# Editing a nanobody against a TraR/DksA family regulator

The starting design was a nanobody modelled against a largely helical face of a TraR/DksA family transcriptional regulator from Candidatus Jorgensenbacteria. CDR1 and CDR3 lay along one helix, CDR2 reached between that helix and another, and framework residues rested on the second. All structures and outcomes here are computer predictions of binding, with nothing measured.

Target: MSLSEKQIKEFETRLLAEKKEIEEGIEKMRADLDFGDDTDHLDEEADETEEMTKFIGVKKPLEEKMAAIDVALERIKNGTYDKCESCGKEIELEVLEAAPESGLCKSCKIK

Starting nanobody: DVQLVESGGGLVQPGGSLRLSCAASESIADILFMAWYRQGPGEQRELVAVIFRLGISAYADSVKGRFTISRDNAKNMVYLLMSNLRPEDTAVYYCNRLRQSPWGQGTQVTVSS

Computed backbone of the complex, before any changes:
Amino acid sequence: MSLSEKQIKEFETRLLAEKKEIEEGIEKMRADLDFGDDTDHLDEEADETEEMTKFIGVKKPLEEKMAAIDVALERIKNGTYDKCESCGKEIELEVLEAAPESGLCKSCKIK
Amino acid sequence: DVQLVESGGGLVQPGGSLRLSCAASESIADILFMAWYRQGPGEQRELVAVIFRLGISAYADSVKGRFTISRDNAKNMVYLLMSNLRPEDTAVYYCNRLRQSPWGQGTQVTVSS
Repeated sequence: MSLSEKQIKEFETRLLAEKKEIEEGIEKMRADLDFGDDTDHLDEEADETEEMTKFIGVKKPLEEKMAAIDVALERIKNGTYDKCESCGKEIELEVLEAAPESGLCKSCKIK
Repeated sequence: DVQLVESGGGLVQPGGSLRLSCAASESIADILFMAWYRQGPGEQRELVAVIFRLGISAYADSVKGRFTISRDNAKNMVYLLMSNLRPEDTAVYYCNRLRQSPWGQGTQVTVSS
């Protein structure tokens, strides 16, 4: 069963909101690490480097999700949002409700 | 201004599971994201997991696939379900929204080896 125009618009709105949240979260995490306030401890530079490494470990999965969101938004523009990228069959509603950035149907996600 | 109280830690064998809880003194519904951090002996506090207001989550590589963060805005609770625990997961675990002072007391997790 293909998605209605209303359902696709609802997913598009959700995708845009999720992208905005991720962008804002990454910026706030970066601003926290990029603390412009100097401290009394010169050794803070070593600690900042270690924190940047750990930030990158969390940032990367978030950026991957943003990339998947961008692909999903493009698929909405192209009219292919609800078609599995692997097999071409419809992506189940429950899959898209759980993760609107998904490009694969349930059976293809398992593979 | 928001007080956070961590609980649920304990002593567990490698491979075991624990669920940590974080109780907030005020509503967390409008907080952009909540996070779990941990600090091992002699180490810096490190970010472990985040969960956003809309339910998006992300994990440090060291815990990906083993830990699950969740939030319950109605109860003002954040959770960290830890499974397949390893000795290197031994740390004091803290909940916070973004390295904001003051930090809570934390909850000790010890994985015996």

Numbering is sequential along each chain, rather than by an antibody scheme. Residues are the nanobody's unless marked as the target's, and the baseline is the best design so far.

## Trial 1: Ile32, Glu54 and His98

This trial put isoleucine in place of Leu32, glutamate in place of Leu54 and histidine in place of Leu98. Together, the leucines had covered a helical stretch from target Ala17 to Asp32. The combination was predicted to be strongly deleterious and gave no reliable pose. Glu54 may have been repelled by target Glu18 and Glu21, though it was not tested alone.

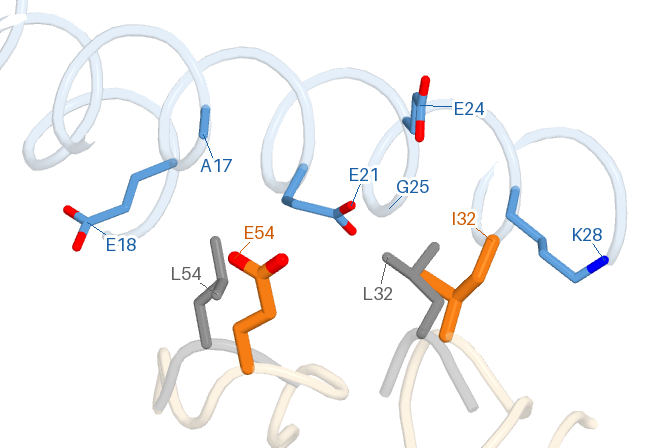
Ile32 and Glu54 with target Glu18, Glu21, Glu24 and Lys28; old side chains are gray, new ones orange and target residues blue. Each close-up shows one of several predicted models, with close polar atoms joined by dashes; the text follows the consensus of the predictions, so the two can differ.

## Trial 2: Arg32, Leu53 and Leu56

Arginine went in place of Leu32, leucine in place of Arg53 and leucine in place of Ile56. Leu32 and Arg53 had both met target Glu21, the arginine through a salt bridge, while Ile56 touched target Glu18, Ile22 and Lys65. The variant underperformed in silico, and its placement was uncertain. Leucine cannot form that salt bridge, which may have contributed.

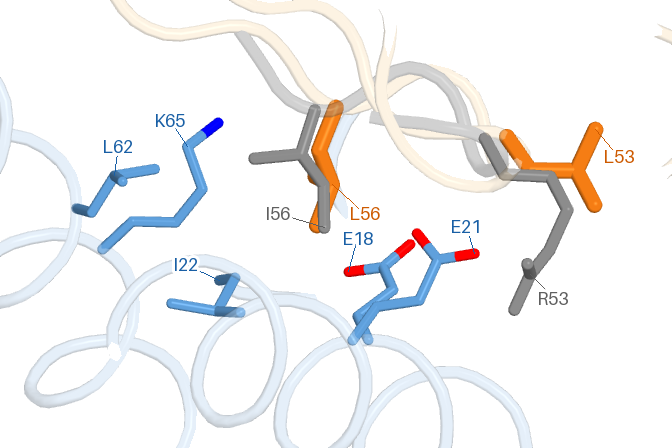
Leu53 and Leu56 with target Glu18, Glu21, Ile22 and Lys65.

## Trial 3: Tyr56 and Phe59

Next came tyrosine in place of Ile56, beside target Ile22, and phenylalanine in place of Tyr59, which had grazed target Gly57, Val58 and Pro61. By the model, this design was less likely to bind. No dependable pose emerged; perhaps a ring was too bulky at position 56.

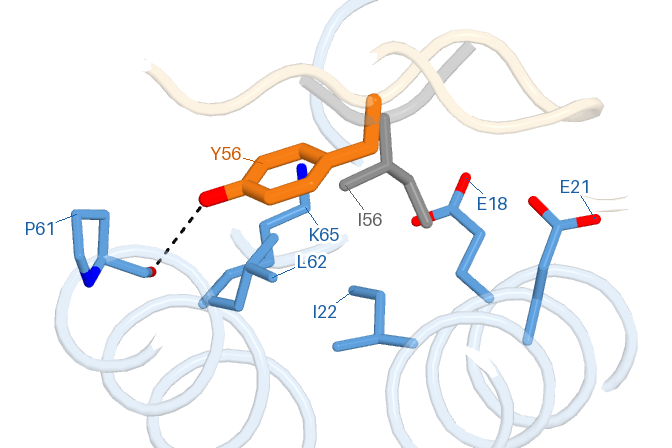
Tyr56 with target Glu18, Ile22, Leu62 and Lys65.

## Trial 4: Ile32 and Tyr33

The edits were isoleucine in place of Leu32 and tyrosine in place of Phe33, which had rested on target Gly25 and Met29. The pair was predicted to be beneficial and became the baseline.

Ile32 lay against target Glu24, Gly25 and Lys28. Tyr33 contacted target Lys28 and Met29 and hydrogen-bonded to target Asp32, from which Leu98 and Arg99 withdrew. Tyrosine plausibly suited this spot by offering a ring to the methionine and a hydroxyl to the carboxylate, but the two edits share the credit.

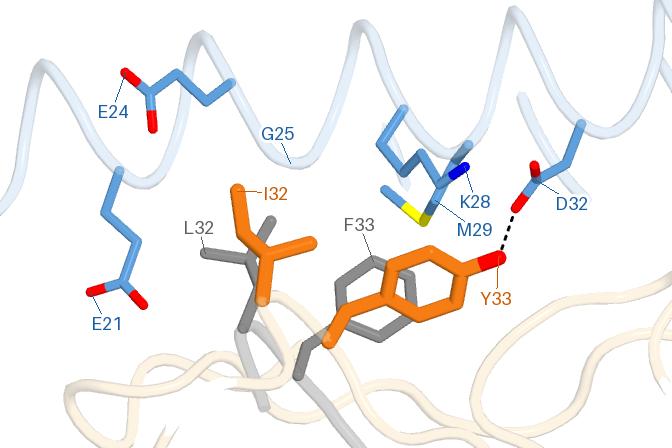
Ile32 and Tyr33 with target Glu24, Gly25, Lys28, Met29 and Asp32.

## Trial 5: Gly58

The only edit was glycine in place of Ala58, whose methyl group sat against target Val58 and Leu62. The variant underperformed badly in silico and could not be placed reliably. Glycine removes a nonpolar contact and loosens the backbone, either of which may have mattered in this particular background.

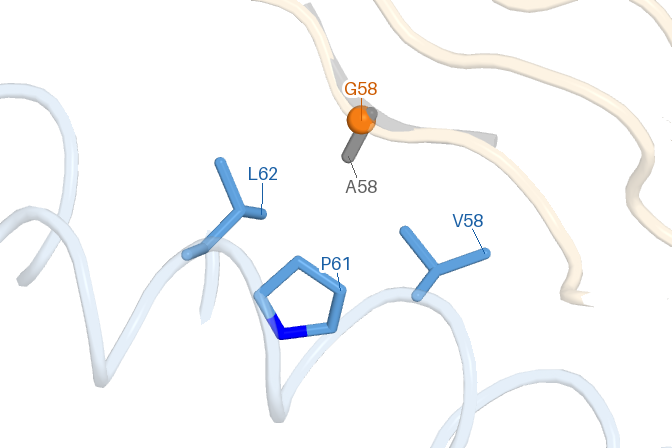
Gly58 with target Val58, Pro61 and Leu62.

## Trial 6: Pro57

This trial put proline in place of Ser57, which only brushed target Leu62. It outperformed the baseline in silico and was carried forward. Proline touched the target just as lightly, so contacts did not explain the gain. Its ring may have steadied CDR2.

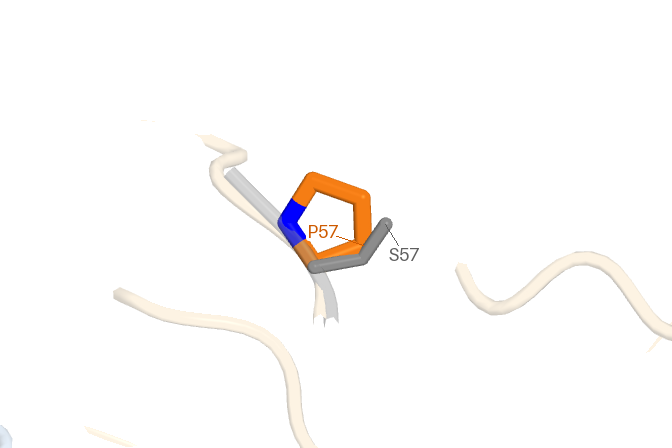
Proline in place of Ser57, with no target residue close enough to draw.

## Trial 7: Gly58, Glu59 and Lys101

Glycine went in place of Ala58, glutamate in place of Tyr59 and lysine in place of Ser101. The first two had sat near target Val58, while the serine had no lasting partner. The set was predicted to be deleterious.

Lys101 reached target Asp37, but Gly58 hardly touched the target. Tyr33 lost its packing against target Asp32, and Arg99 against target Leu33. The new contact apparently did not offset these losses.

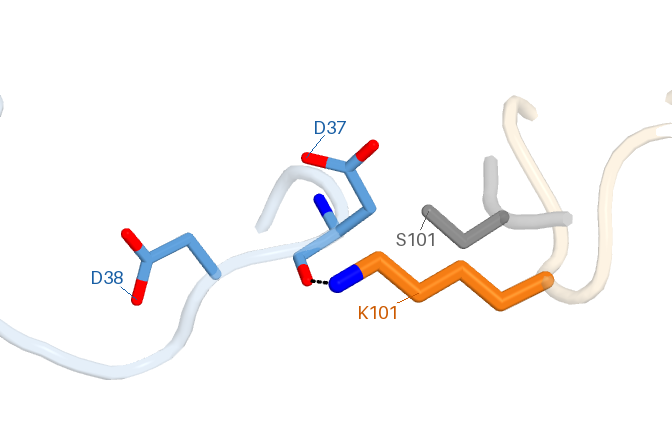
Lys101 with target Asp37 and Asp38.

## Trial 8: Arg33, Ala50 and Trp52

The edits were arginine in place of Tyr33, alanine in place of Val50 and tryptophan in place of Phe52. All three old residues had touched target Met29. The model judged binding much less likely and found no trustworthy pose. Changing charge and size together may have spoiled the fit around the methionine.

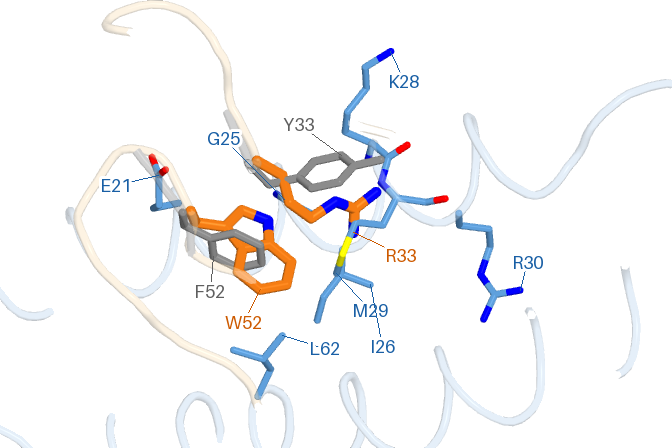
Arg33 and Trp52 laid onto the earlier design's pose, with target Glu21, Gly25, Lys28, Met29 and Leu62.

## Trial 9: Tyr56, Val99 and Asn100

This trial combined tyrosine in place of Ile56, valine in place of Arg99 and asparagine in place of Gln100. Ile56 had lain against target Ile22, Arg99 had formed salt bridges with target Glu48 and Glu51, and Gln100 had skimmed target Asp32. The prediction was strongly deleterious, with the pose unresolved. Losing the arginine's charge was a plausible cause, although Tyr56 had also featured in trial 3's decline.

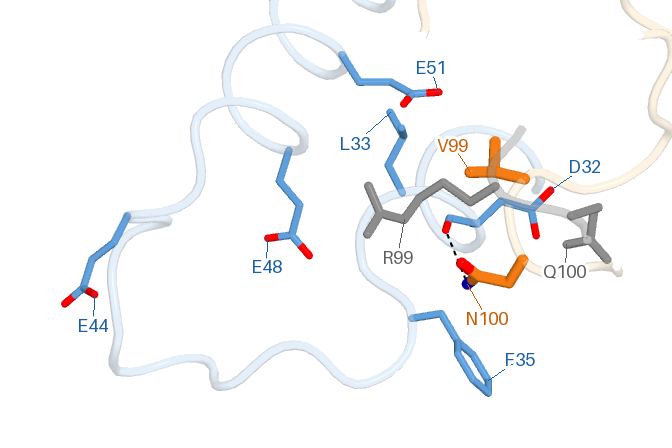
Val99 and Asn100 with target Asp32, Leu33, Glu48 and Glu51.

## Trial 10: Gln33, Ala53 and Phe98

Glutamine went in place of Tyr33, alanine in place of Arg53 and phenylalanine in place of Leu98. The old residues had engaged target Asp32, Glu21 and Leu33, respectively, among others. In silico, the variant underperformed by a wide margin and lacked a credible pose. Removing both the tyrosine ring and a salt bridge may have been too much.

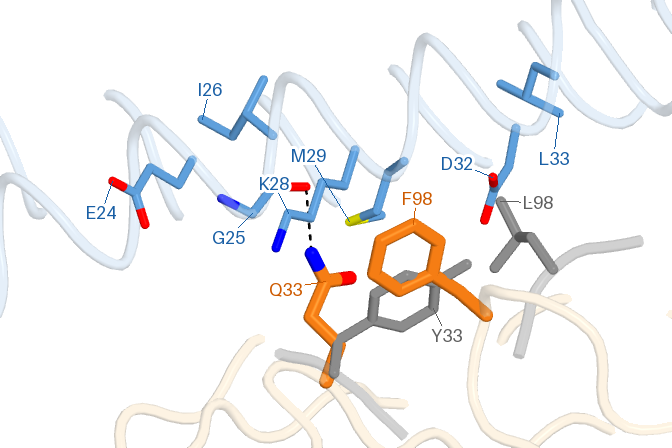
Gln33 and Phe98 with target Lys28, Met29, Asp32 and Leu33.

## Trial 11: Gly58 and Gly98

Here glycine went in place of both Ala58, beside target Val58 and Leu62, and Leu98, beside target Met29 and Leu33. The pair was predicted to be neutral, so the baseline stood.

Both glycines made only faint contact, and Arg99 slipped off target Leu33. Neither side chain seemed essential here. Pro57 might have made Gly58 more tolerable than in trial 5, but that was not isolated.

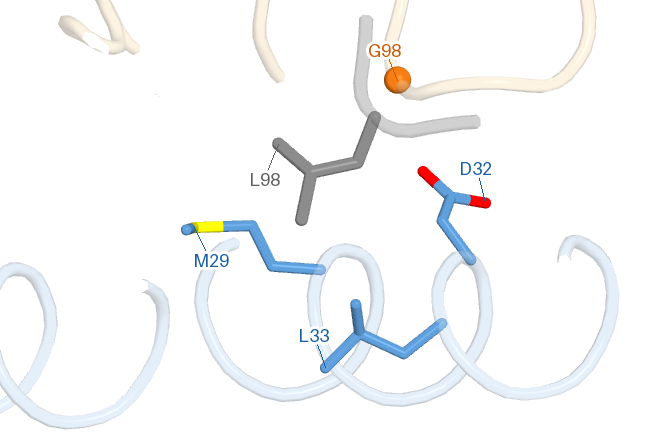
Gly98 with target Met29, Asp32 and Leu33.

## Trial 12: Leu52 and Arg100

The edits were leucine in place of Phe52, which spanned target Glu21, Ile22, Gly25, Met29 and Leu62, and arginine in place of Gln100, at the edge of target Asp32. Binding was about as likely as before, by the model, and neither edit was kept.

Leu52 retained target Glu21 and Ile22, while Arg100 merely brushed target Gly36. An aromatic ring seemed dispensable at position 52.

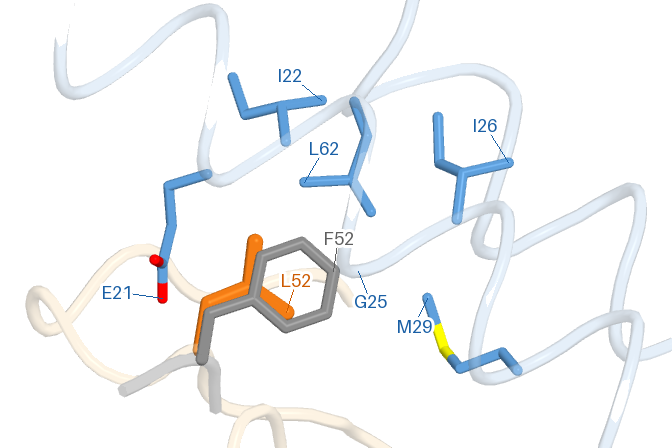
Leu52 with target Glu21, Ile22, Gly25, Met29 and Leu62.

## Trial 13: Leu52, Gly58 and Glu59

This trial put leucine in place of Phe52, glycine in place of Ala58 and glutamate in place of Tyr59. The first two had shared target Leu62, and the tyrosine had grazed target Gly57 and Val58. The combination outperformed the baseline in silico and replaced it.

Leu52 contacted target Glu21, Ile22 and Leu62, while Gly58 and Glu59 stayed peripheral. Farther away, Trp103 gained a hydrogen bond to target Asp38. Each edit had already appeared without a gain, so perhaps the smaller side chains jointly let the nanobody settle differently.

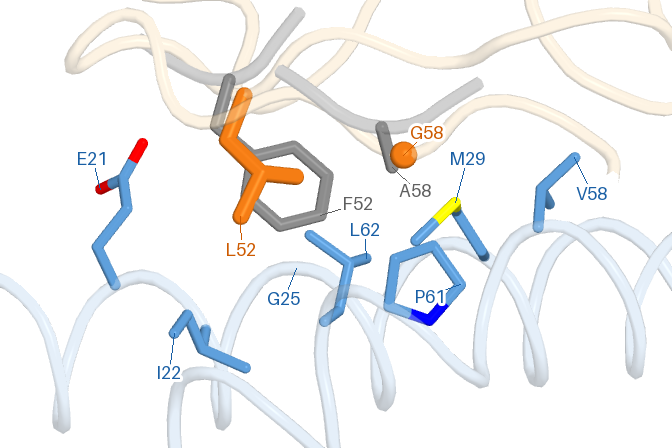
Leu52 and Gly58 with target Glu21, Ile22, Val58 and Leu62.

## Trial 14: Ile52

Isoleucine went in place of Leu52, against target Glu21, Ile22 and Leu62. The edit was predicted to be strongly deleterious.

Ile52 kept those partners, and Arg53 even gained a salt bridge to target Glu24. However, Ile32 lost target Glu24 and Gly25, and Gln44 lost target Asp47. Isoleucine branches closer to the backbone than leucine or phenylalanine, which may have shifted the nanobody's seating.

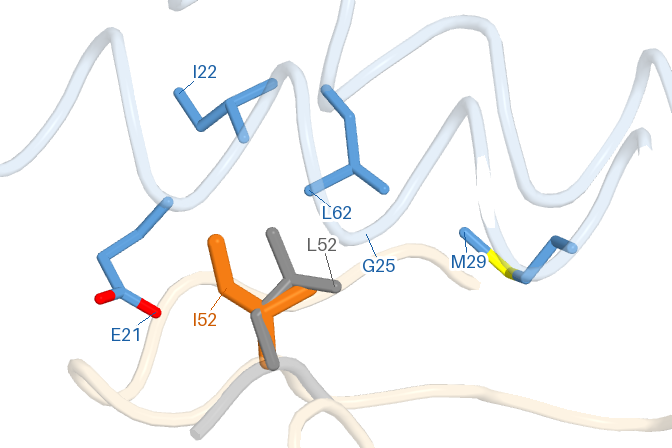
Ile52 with target Glu21, Ile22, Gly25 and Leu62.

## Trial 15: Tyr100

The edit was tyrosine in place of Gln100, which lightly touched target Asp32, Gly36 and Asp38. This made binding less likely, by the model.

Tyr100 found no steady partner. Leu98 left target Met29, and the hydrogen bonds from Arg99 to the backbone of target Asp37 and from Trp103 to target Asp38 disappeared. The ring probably disturbed how CDR3 met this acidic loop.

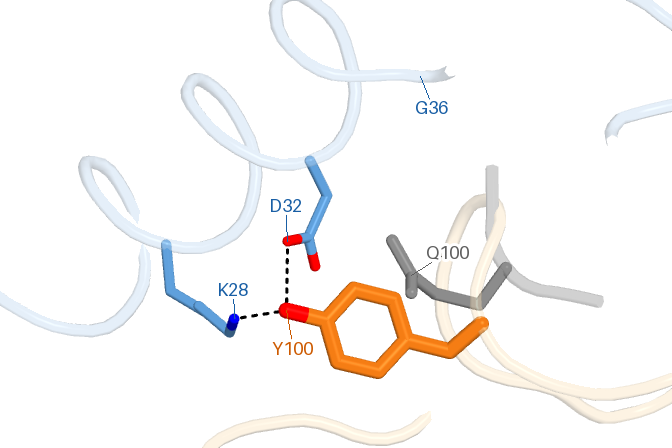
Tyr100 with target Lys28, Asp32 and Gly36.

## Trial 16: Asn53 and Ile54

Asparagine went in place of Arg53 and isoleucine in place of Leu54. Both old residues had held target Glu21 through packing and backbone hydrogen bonds, with the arginine adding its salt bridge. The variant underperformed severely in silico.

The nanobody adopted a different pose, with Asn53 just reaching target Lys65 and Ile54 target Pro61. The grip on target Glu21 had probably helped set its orientation.

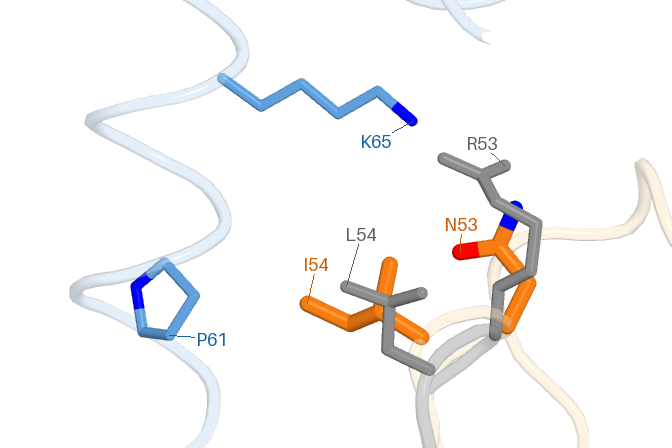
Asn53 and Ile54 with target Pro61 and Lys65, the old binder laid onto the new pose.

## The resulting design

The best design came from trial 13 and carried Ile32, Tyr33, Leu52, Pro57, Gly58 and Glu59. By the model, it was far more likely to bind than the start, and its interface was confidently predicted.

Final nanobody: DVQLVESGGGLVQPGGSLRLSCAASESIADIIYMAWYRQGPGEQRELVAVILRLGIPGEADSVKGRFTISRDNAKNMVYLLMSNLRPEDTAVYYCNRLRQSPWGQGTQVTVSS

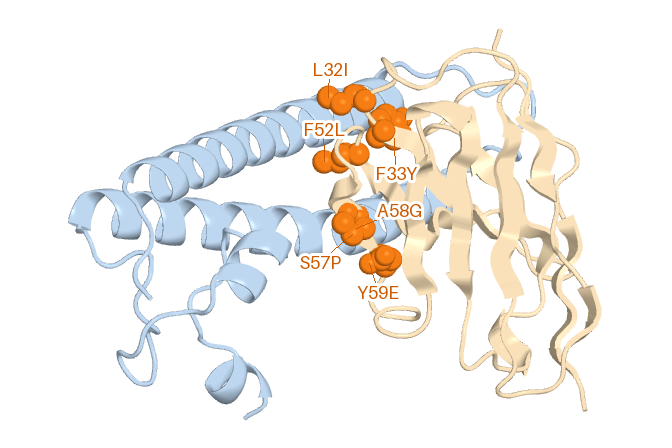
The whole final complex, with the target pale blue, the nanobody pale orange and side chains that differ from the start as orange spheres.

## What the target wants

The predictions favored nonpolar packing on the helices, flanked by partners for the target's acidic residues. Ile32 and Tyr33 covered target Glu24, Gly25, Lys28 and Met29, with the tyrosine hydroxyl reaching target Asp32. Leu52 and Ile56 sat against target Ile22, and Leu47 and Val50 against target Val58.

Arg53 paired with target Glu21, helped by Leu54, and Arg99 with target Glu48 and Glu51. Every variant lacking either arginine fared worse, though always alongside other edits. Ser101 and Trp103 hydrogen-bonded to the target loop at Thr39 and Asp38, respectively.

Single edits supported proline at 57 and argued against isoleucine at 52 and tyrosine at 100; combinations also cast doubt on tyrosine at 56. Glycine at 58 depended on context, so the predictions favored keeping it together with Leu52, Pro57 and Glu59.